Interviewer: This site on a BolA family transcriptional regulator from Alphaproteobacteria mixes arginines and histidines with small nonpolar patches. A binder has to cover the greasy parts while still accommodating the charged and polar groups beside them.

The target sequence is: MSDKQAADRPVALAIETKLRQALHPTHLKIIDESGLHAGHAGARAGGESHFRVEIEAASFMGLSRVERQRRVHAVLASELAEPVHALSLSLTAPGERAPKP

The starting minibinder, 78 residues long, is: MDELEKYILSLDPELTPEQIEFAKFYHENVAKSMERMGVSKEKQEEVLKKLMPLIIKQAKNVDVDMFDLMDRMERLLQ

This is the structural model for those sequences.
């Protein structure tokens, strides 16, 4: 994300900035899925409430699923307090993803 | 073994230790969300017991999907 889009998506920018700084990921994908959950109570808080995040990071090596989750939740504690209502995570270490030949 | 872990195993005794820890993680996060919303502890316990089967199902999945769990939590609070 560029700086000129920060005013439009401040939560997504904060998430990306914090994850890059804390985890130094080799793959990072952040998707705002709030529109897919319109009509649910959480979606009425306005956009940037439901995120799907894919992270590949060497710092996940040797960590269990729950340890990886806890690490990401600690990095994003402020966003998860408000306004992020739901965070869906795919957390992998290098070599765990099956790249296409 | 704490009381939450005993309850989780009472619903599905074949869970692995990792799945139990993941179910406890989900339970903790839903509880924290309701605490932020000002939900009484009595209501939190009621909602969490109703959600536990879905929490256990999510704990068995490879990827975490909080969207369905949080949506169900909010419907139960209505």
């Amino acid at each position: 994300m560029s700086d000129k889009q920060a005013a439009d998506r401040p939560v997504a920018l904060a998430i990306e900035t914090k994850l890059r700084q804390a985890l130094h990921p080799t793959h990072l994908k952040i998707i705002d899925e709030s529109g897919l959950h319109a009509g649910h109570a959480g979606a009425r808080a306005g956009g940037e409430s439901h995120f799907r995040v894919e992270i590949e990071a060497a710092s996940f090596m040797g960590l269990s699923r729950v340890e990886r989750q806890r690490r990401v939740h600690a990095v994003l504690a402020s966003e998860l307090a408000e306004p992020v209502h739901a965070l869906s995570l795919s957390l992998t270490a290098p070599g765990e993803r099956a790249p296409k030949p | 073994m704490d009381e939450l872990e005993k309850y989780i195993l009472s619903l599905d005794p074949e869970l692995t230790p990792e799945q139990i820890e993941f179910a406890k993680f989900y339970h903790e996060n839903v509880a924290k969300s309701m605490e932020r919303m000002g939900v009484s502890k009595e209501k939190q316990e009621e909602v969490l017991k109703k959600l536990m089967p879905l929490i256990i199902k999510q704990a068995k999945n490879v990827d975490v999907d909080m969207f369905d769990l949080m949506d169900r939590m909010e419907r139960l609070l209505q």

How do the two meet?

Designer: All the structures and binding outcomes here are computed predictions, and none is measured. The binder's helix 2 lies along the target helix bearing R65, V66, Q69, R70 and H73. Its helix 4 covers the target's H85, the strand from A86 to S88, and nearby H37 and H40.

Interviewer: Mutations always refer to the binder. Is I8L+A31S expected to keep, gain or lose binding?

Designer: It is likely to keep it. Position 8 in helix 1 and position 31 in helix 2 make no lasting target contact before or after, which may be why both changes are tolerated. The starting design remains the current lead.

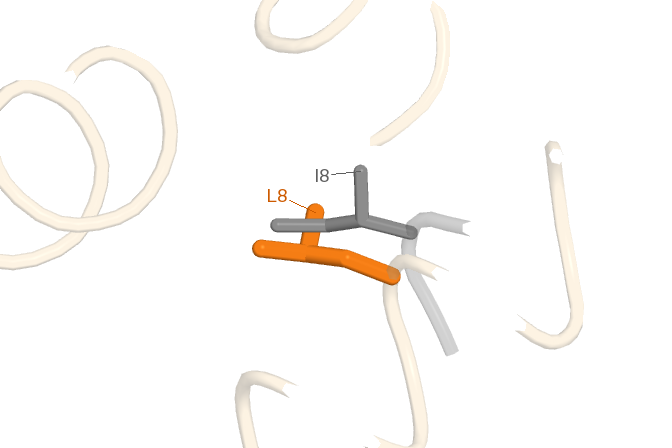
The I8L site, with no target residue near enough to draw; close-ups show the old side chain in gray, the new in orange and target residues in blue. These views use one predicted model apiece and draw its polar contacts as dashes; the description keeps to bonds found in a majority of the models.

Interviewer: What is the expected effect of N29Y?

Designer: Essentially no effect on predicted binding. N29 in helix 2 hydrogen-bonds to target H73. Tyrosine instead rests against that ring and hydrogen-bonds to the backbone of target H85. Elsewhere, binder Y26 and D63 pick up target Q69 and S90 respectively, while binder R36 leaves target A81. The rearrangement brings no net benefit, so it is not kept.

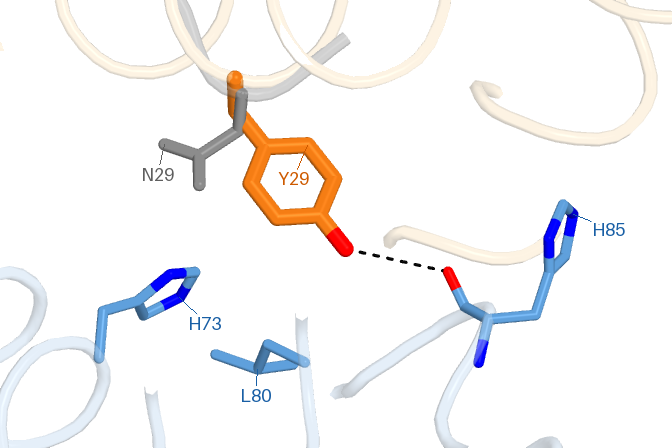
N29Y with target H73, L80 and H85.

Interviewer: For M73L, which way does binding move, if at all?

Designer: The prediction shows no real movement. M73 in helix 4 only grazes target H85, and leucine has no steady contact. Binder E18 gains a salt bridge to target R65, and binder Y26 packs against and hydrogen-bonds to target Q69 as binder F22 loses touch with it. The current lead stays.

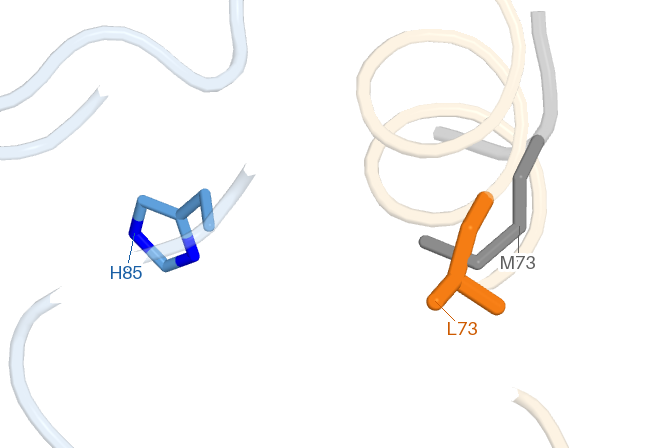
M73L beside target H85.

Interviewer: How would N29V change engagement with the target?

Designer: It is predicted to strengthen engagement. Valine trades the hydrogen bond to target H73 for packing against it. A compact, branched side chain may fit there better than the bulky tyrosine, which also touches H73 but brings no gain. The binder's E18 salt bridge and Y26 contacts appear too, but M73L gains those without benefit, so they are unlikely to be the whole explanation. This mutant becomes the current lead.

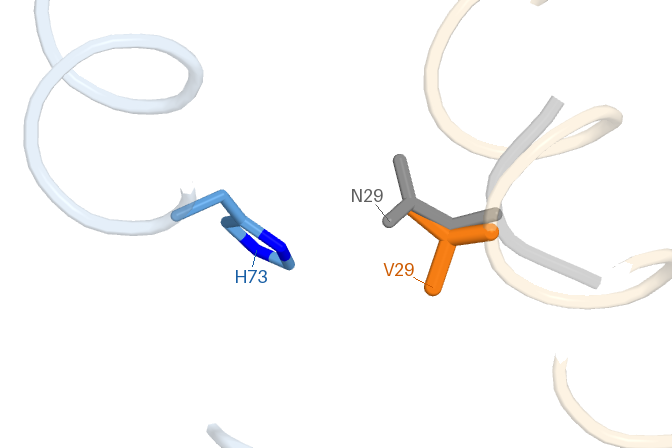
N29V beside target H73.

Interviewer: If E18D were the only difference from the current lead, would binding remain the same?

Designer: Yes, it is expected to stay about the same. E18 in helix 2 pairs with target R65 and hydrogen-bonds to the backbone of target V66. The shorter aspartate keeps only the salt bridge, suggesting that the backbone bond is dispensable. E18 is retained.

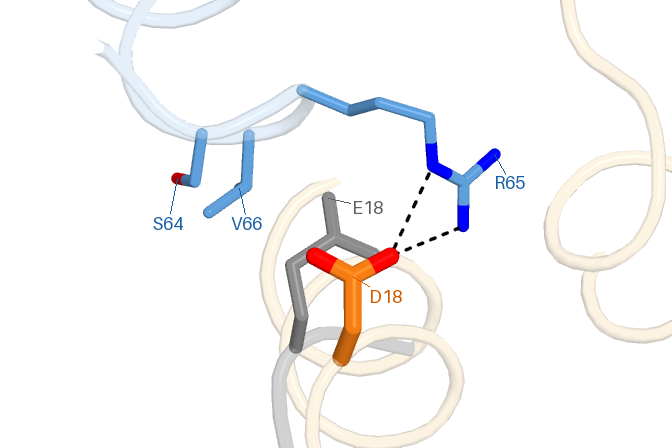
E18D with target S64, R65 and V66.

Interviewer: Should V64P keep, gain or lose binding?

Designer: It is likely to lose a great deal. V64, in the loop before helix 4, touches target Q69 and shares a backbone hydrogen bond with target L89. With proline, no reliable bound arrangement emerges. Proline lacks an amide hydrogen and restricts backbone angles, so it may distort this loop. Valine stays.

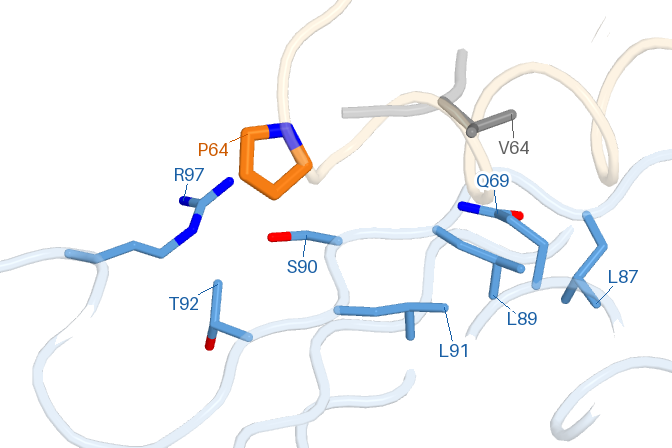
V64P laid onto the earlier design's pose, with target residues including Q69, L87, L89 and S90.

Interviewer: What effect is expected from F25G?

Designer: It is expected to diminish binding sharply. From helix 2, the F25 ring spans target V66, Q69, R70 and H73, whereas the glycine mutant cannot be placed with confidence. Glycine removes that broad packing surface and can also destabilize a helix, and either could explain the loss. F25 stays.

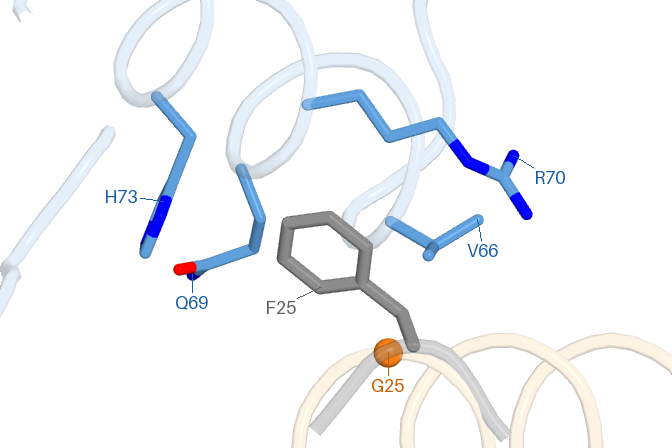
F25G laid onto the earlier design's pose, with target V66, Q69, R70 and H73.

Interviewer: In which direction does Y26R+E74D take binding?

Designer: Upward: predicted binding improves. Y26 in helix 2 hydrogen-bonds to target Q69 and H73 and leans on Q69, while arginine merely brushes Q69. In helix 4, D74 preserves the glutamate's packing and hydrogen bond with target H85 and adds contact with target A41. Binder E28 regains a salt bridge to target R70, though binder N61, D63 and V64 lose their hydrogen bonds to the target.

The shorter acid may sit more snugly by the histidine, but neither mutation appears alone, so neither can take the credit. Both enter the current lead.

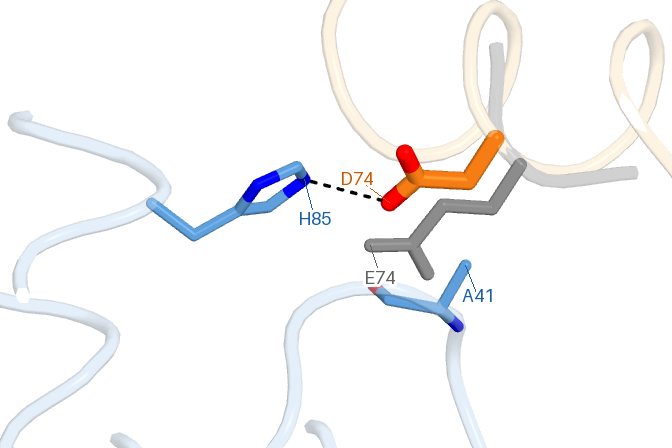
E74D with target A41 and H85.

Interviewer: What does F22L do to engagement?

Designer: It weakens modelled engagement. F22 in helix 2 lies against target R65 and V66, but leucine reaches only V66, and the backbone of binder A59 loses its hydrogen bond to R65. A flat aromatic ring may support the arginine in a position that other binder groups can use. F22 stays.

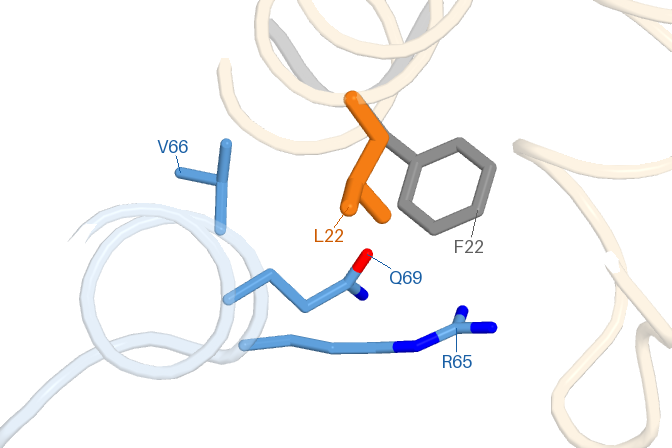
F22L with target R65, V66 and Q69.

Interviewer: With Q19E as the only change, would binding be the same?

Designer: Yes, roughly the same in the prediction. Glutamine and glutamate at this helix 2 position both just skim target R65. An opposite charge nearby apparently adds little when no salt bridge forms. The current lead is unchanged.

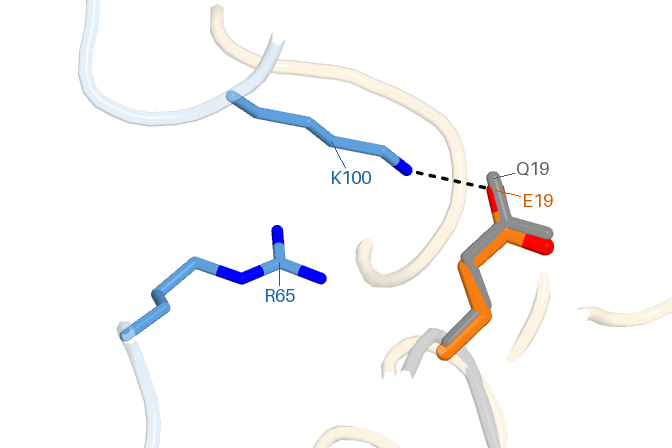
Q19E with target R65 and K100.

Interviewer: Is F67L likely to keep, gain or lose binding?

Designer: It is predicted to gain binding. F67 in helix 4 contacts target E33, H37, H50, F51, R52, A86, L87 and S88. Leucine gives up H50, F51 and R52 and holds the rest. The contacts alone don't explain the gain, although a smaller nonpolar side chain might settle more easily into this partly polar patch. F67L joins the current lead.

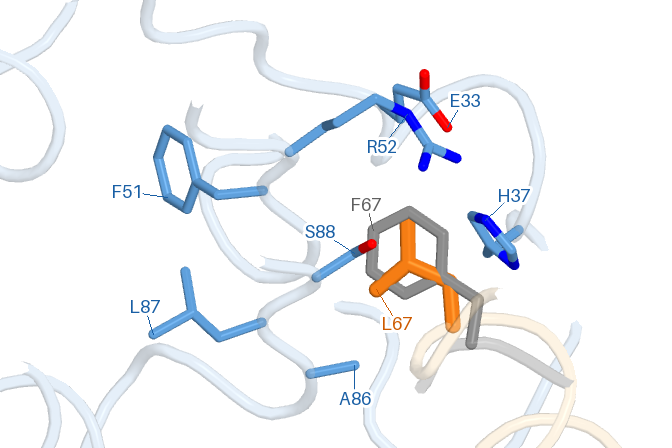
F67L with target E33, H37, F51, R52, A86, L87 and S88.

Interviewer: On this lead, what is the expected effect of V64P?

Designer: A large drop in predicted binding, again with no dependable pose. This time V64 has no steady target contact to lose. That points toward the binder's own loop geometry as the problem, more than the loss of any particular bond to the target. The mutation is dropped.

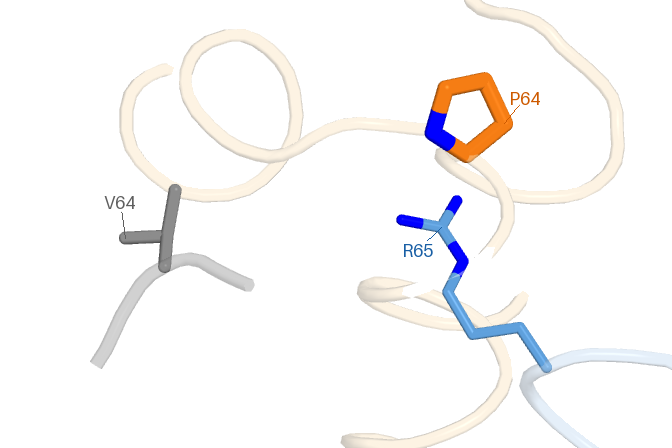
V64P laid onto the earlier design's pose, near target R65.

Interviewer: And which way does F22L move binding with L67 in place?

Designer: Downward: computed binding deteriorates. Leucine again keeps target V66 and loses target R65. Now both the binder's A59 backbone bond and its E18 salt bridge to that arginine disappear, which supports the idea that the ring organizes the contacts around it. F22 is retained.

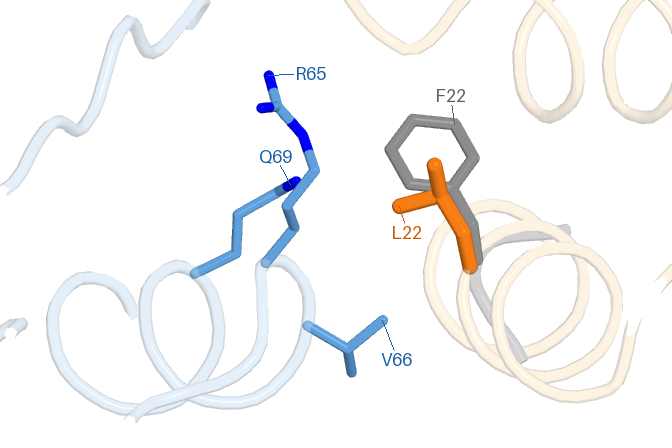
F22L in the L67 design, with target R65, V66 and Q69.

Interviewer: How would D74L alter engagement?

Designer: It is predicted to weaken engagement severely. D74 sits against target A41 and H85 and hydrogen-bonds to the histidine, while the leucine mutant yields no trustworthy complex. Glutamate and aspartate can both make that bond and leucine cannot, so the histidine probably needs a polar partner here. D74 stays.

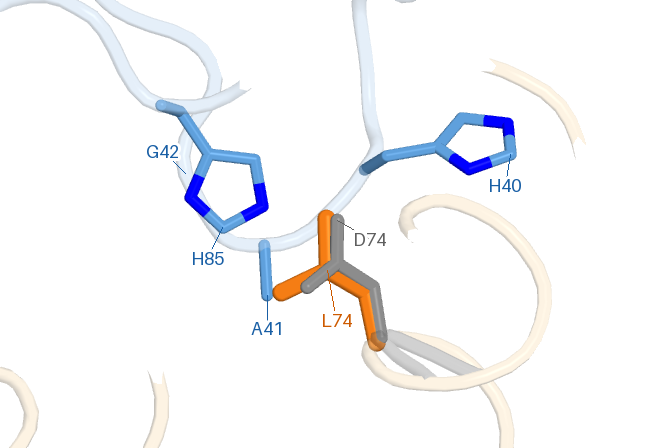
D74L laid onto the earlier design's pose, with target H40, A41, G42 and H85.

Interviewer: If E18Q+M66H were the only difference, would binding hold steady?

Designer: No, it is expected to fall steeply, and the binding mode becomes uncertain. E18Q removes the charge that pairs with target R65. M66H puts a polar ring in helix 4 where flexible methionine lies on target L87 and S88. Either or both could be responsible, and neither is carried forward.

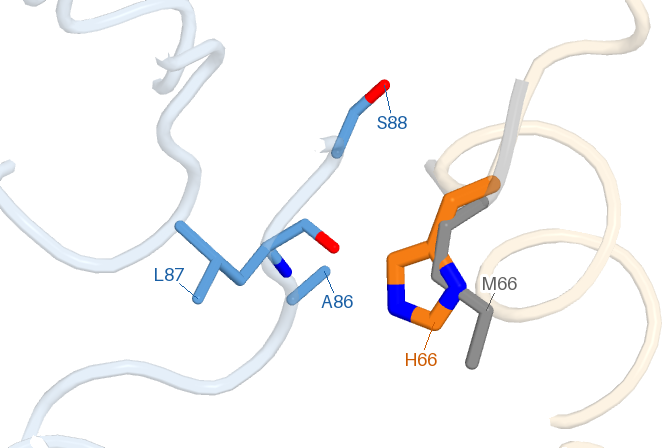
M66H laid onto the earlier design's pose, with target A86, L87 and S88.

Interviewer: Would E21V+M70S keep, gain or lose binding?

Designer: It is predicted to lose heavily, with no convincing docked structure. E21 in helix 2 rests on target V66, and M70 in helix 4 covers target H85 and A86. Valine is shorter and less suited to helices than glutamate, and serine offers little of methionine's nonpolar surface. Both could hurt, but their effects cannot be separated. The current lead stands.

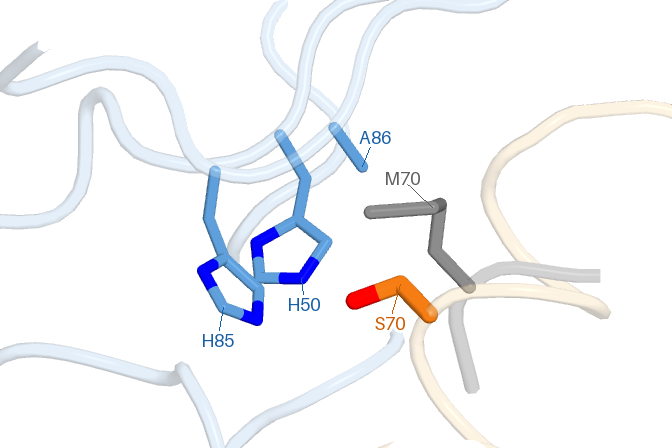
M70S with target H50, H85 and A86.

Interviewer: Which design comes out best overall?

Designer: The one carrying Y26R+N29V+F67L+E74D. Its predicted binding is far better than the starting design's, and its interface is modelled with confidence.

Its sequence is: MDELEKYILSLDPELTPEQIEFAKFRHEVVAKSMERMGVSKEKQEEVLKKLMPLIIKQAKNVDVDMLDLMDRMDRLLQ

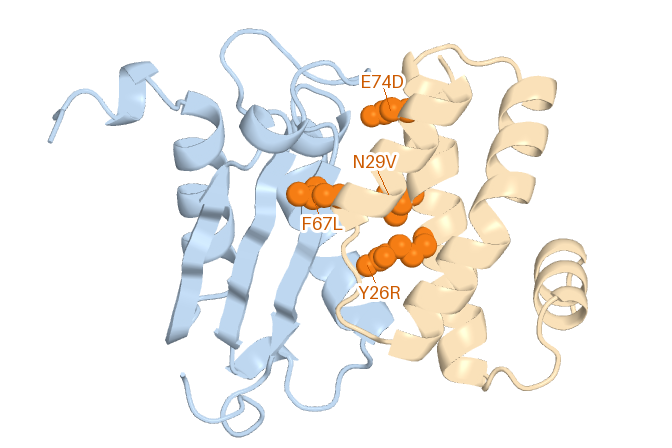
The whole final complex, with the target in pale blue, the binder in pale orange and side chains that differ from the start as orange spheres.

Interviewer: So what does this target want from a binder?

Designer: The predictions favor two helices with nonpolar centers and acidic edges. On binder helix 2, they favor aromatic F22 against target R65 and V66, aromatic F25 across the target helix, and compact V29 on target H73. Binder E18 and E28 flank these, pairing with target R65 and R70, and either acid serves at position 18.

On binder helix 4, M66, L67 and M70 cover the target from H85 to S88, with leucine preferred over phenylalanine at 67. Binder D65 pairs with target R52, D71 hydrogen-bonds to target H37, and position 74 favors an acid that can hydrogen-bond to target H85.

The predictions argue against proline at binder position 64, glycine at 25, and leucine at 22 or 74. They also disfavor E18Q+M66H and E21V+M70S, which can be judged only as pairs. Side-chain fit seems to matter more than sheer amount of contact, since some mutants add contacts without benefit and others shed them while predicted binding improves.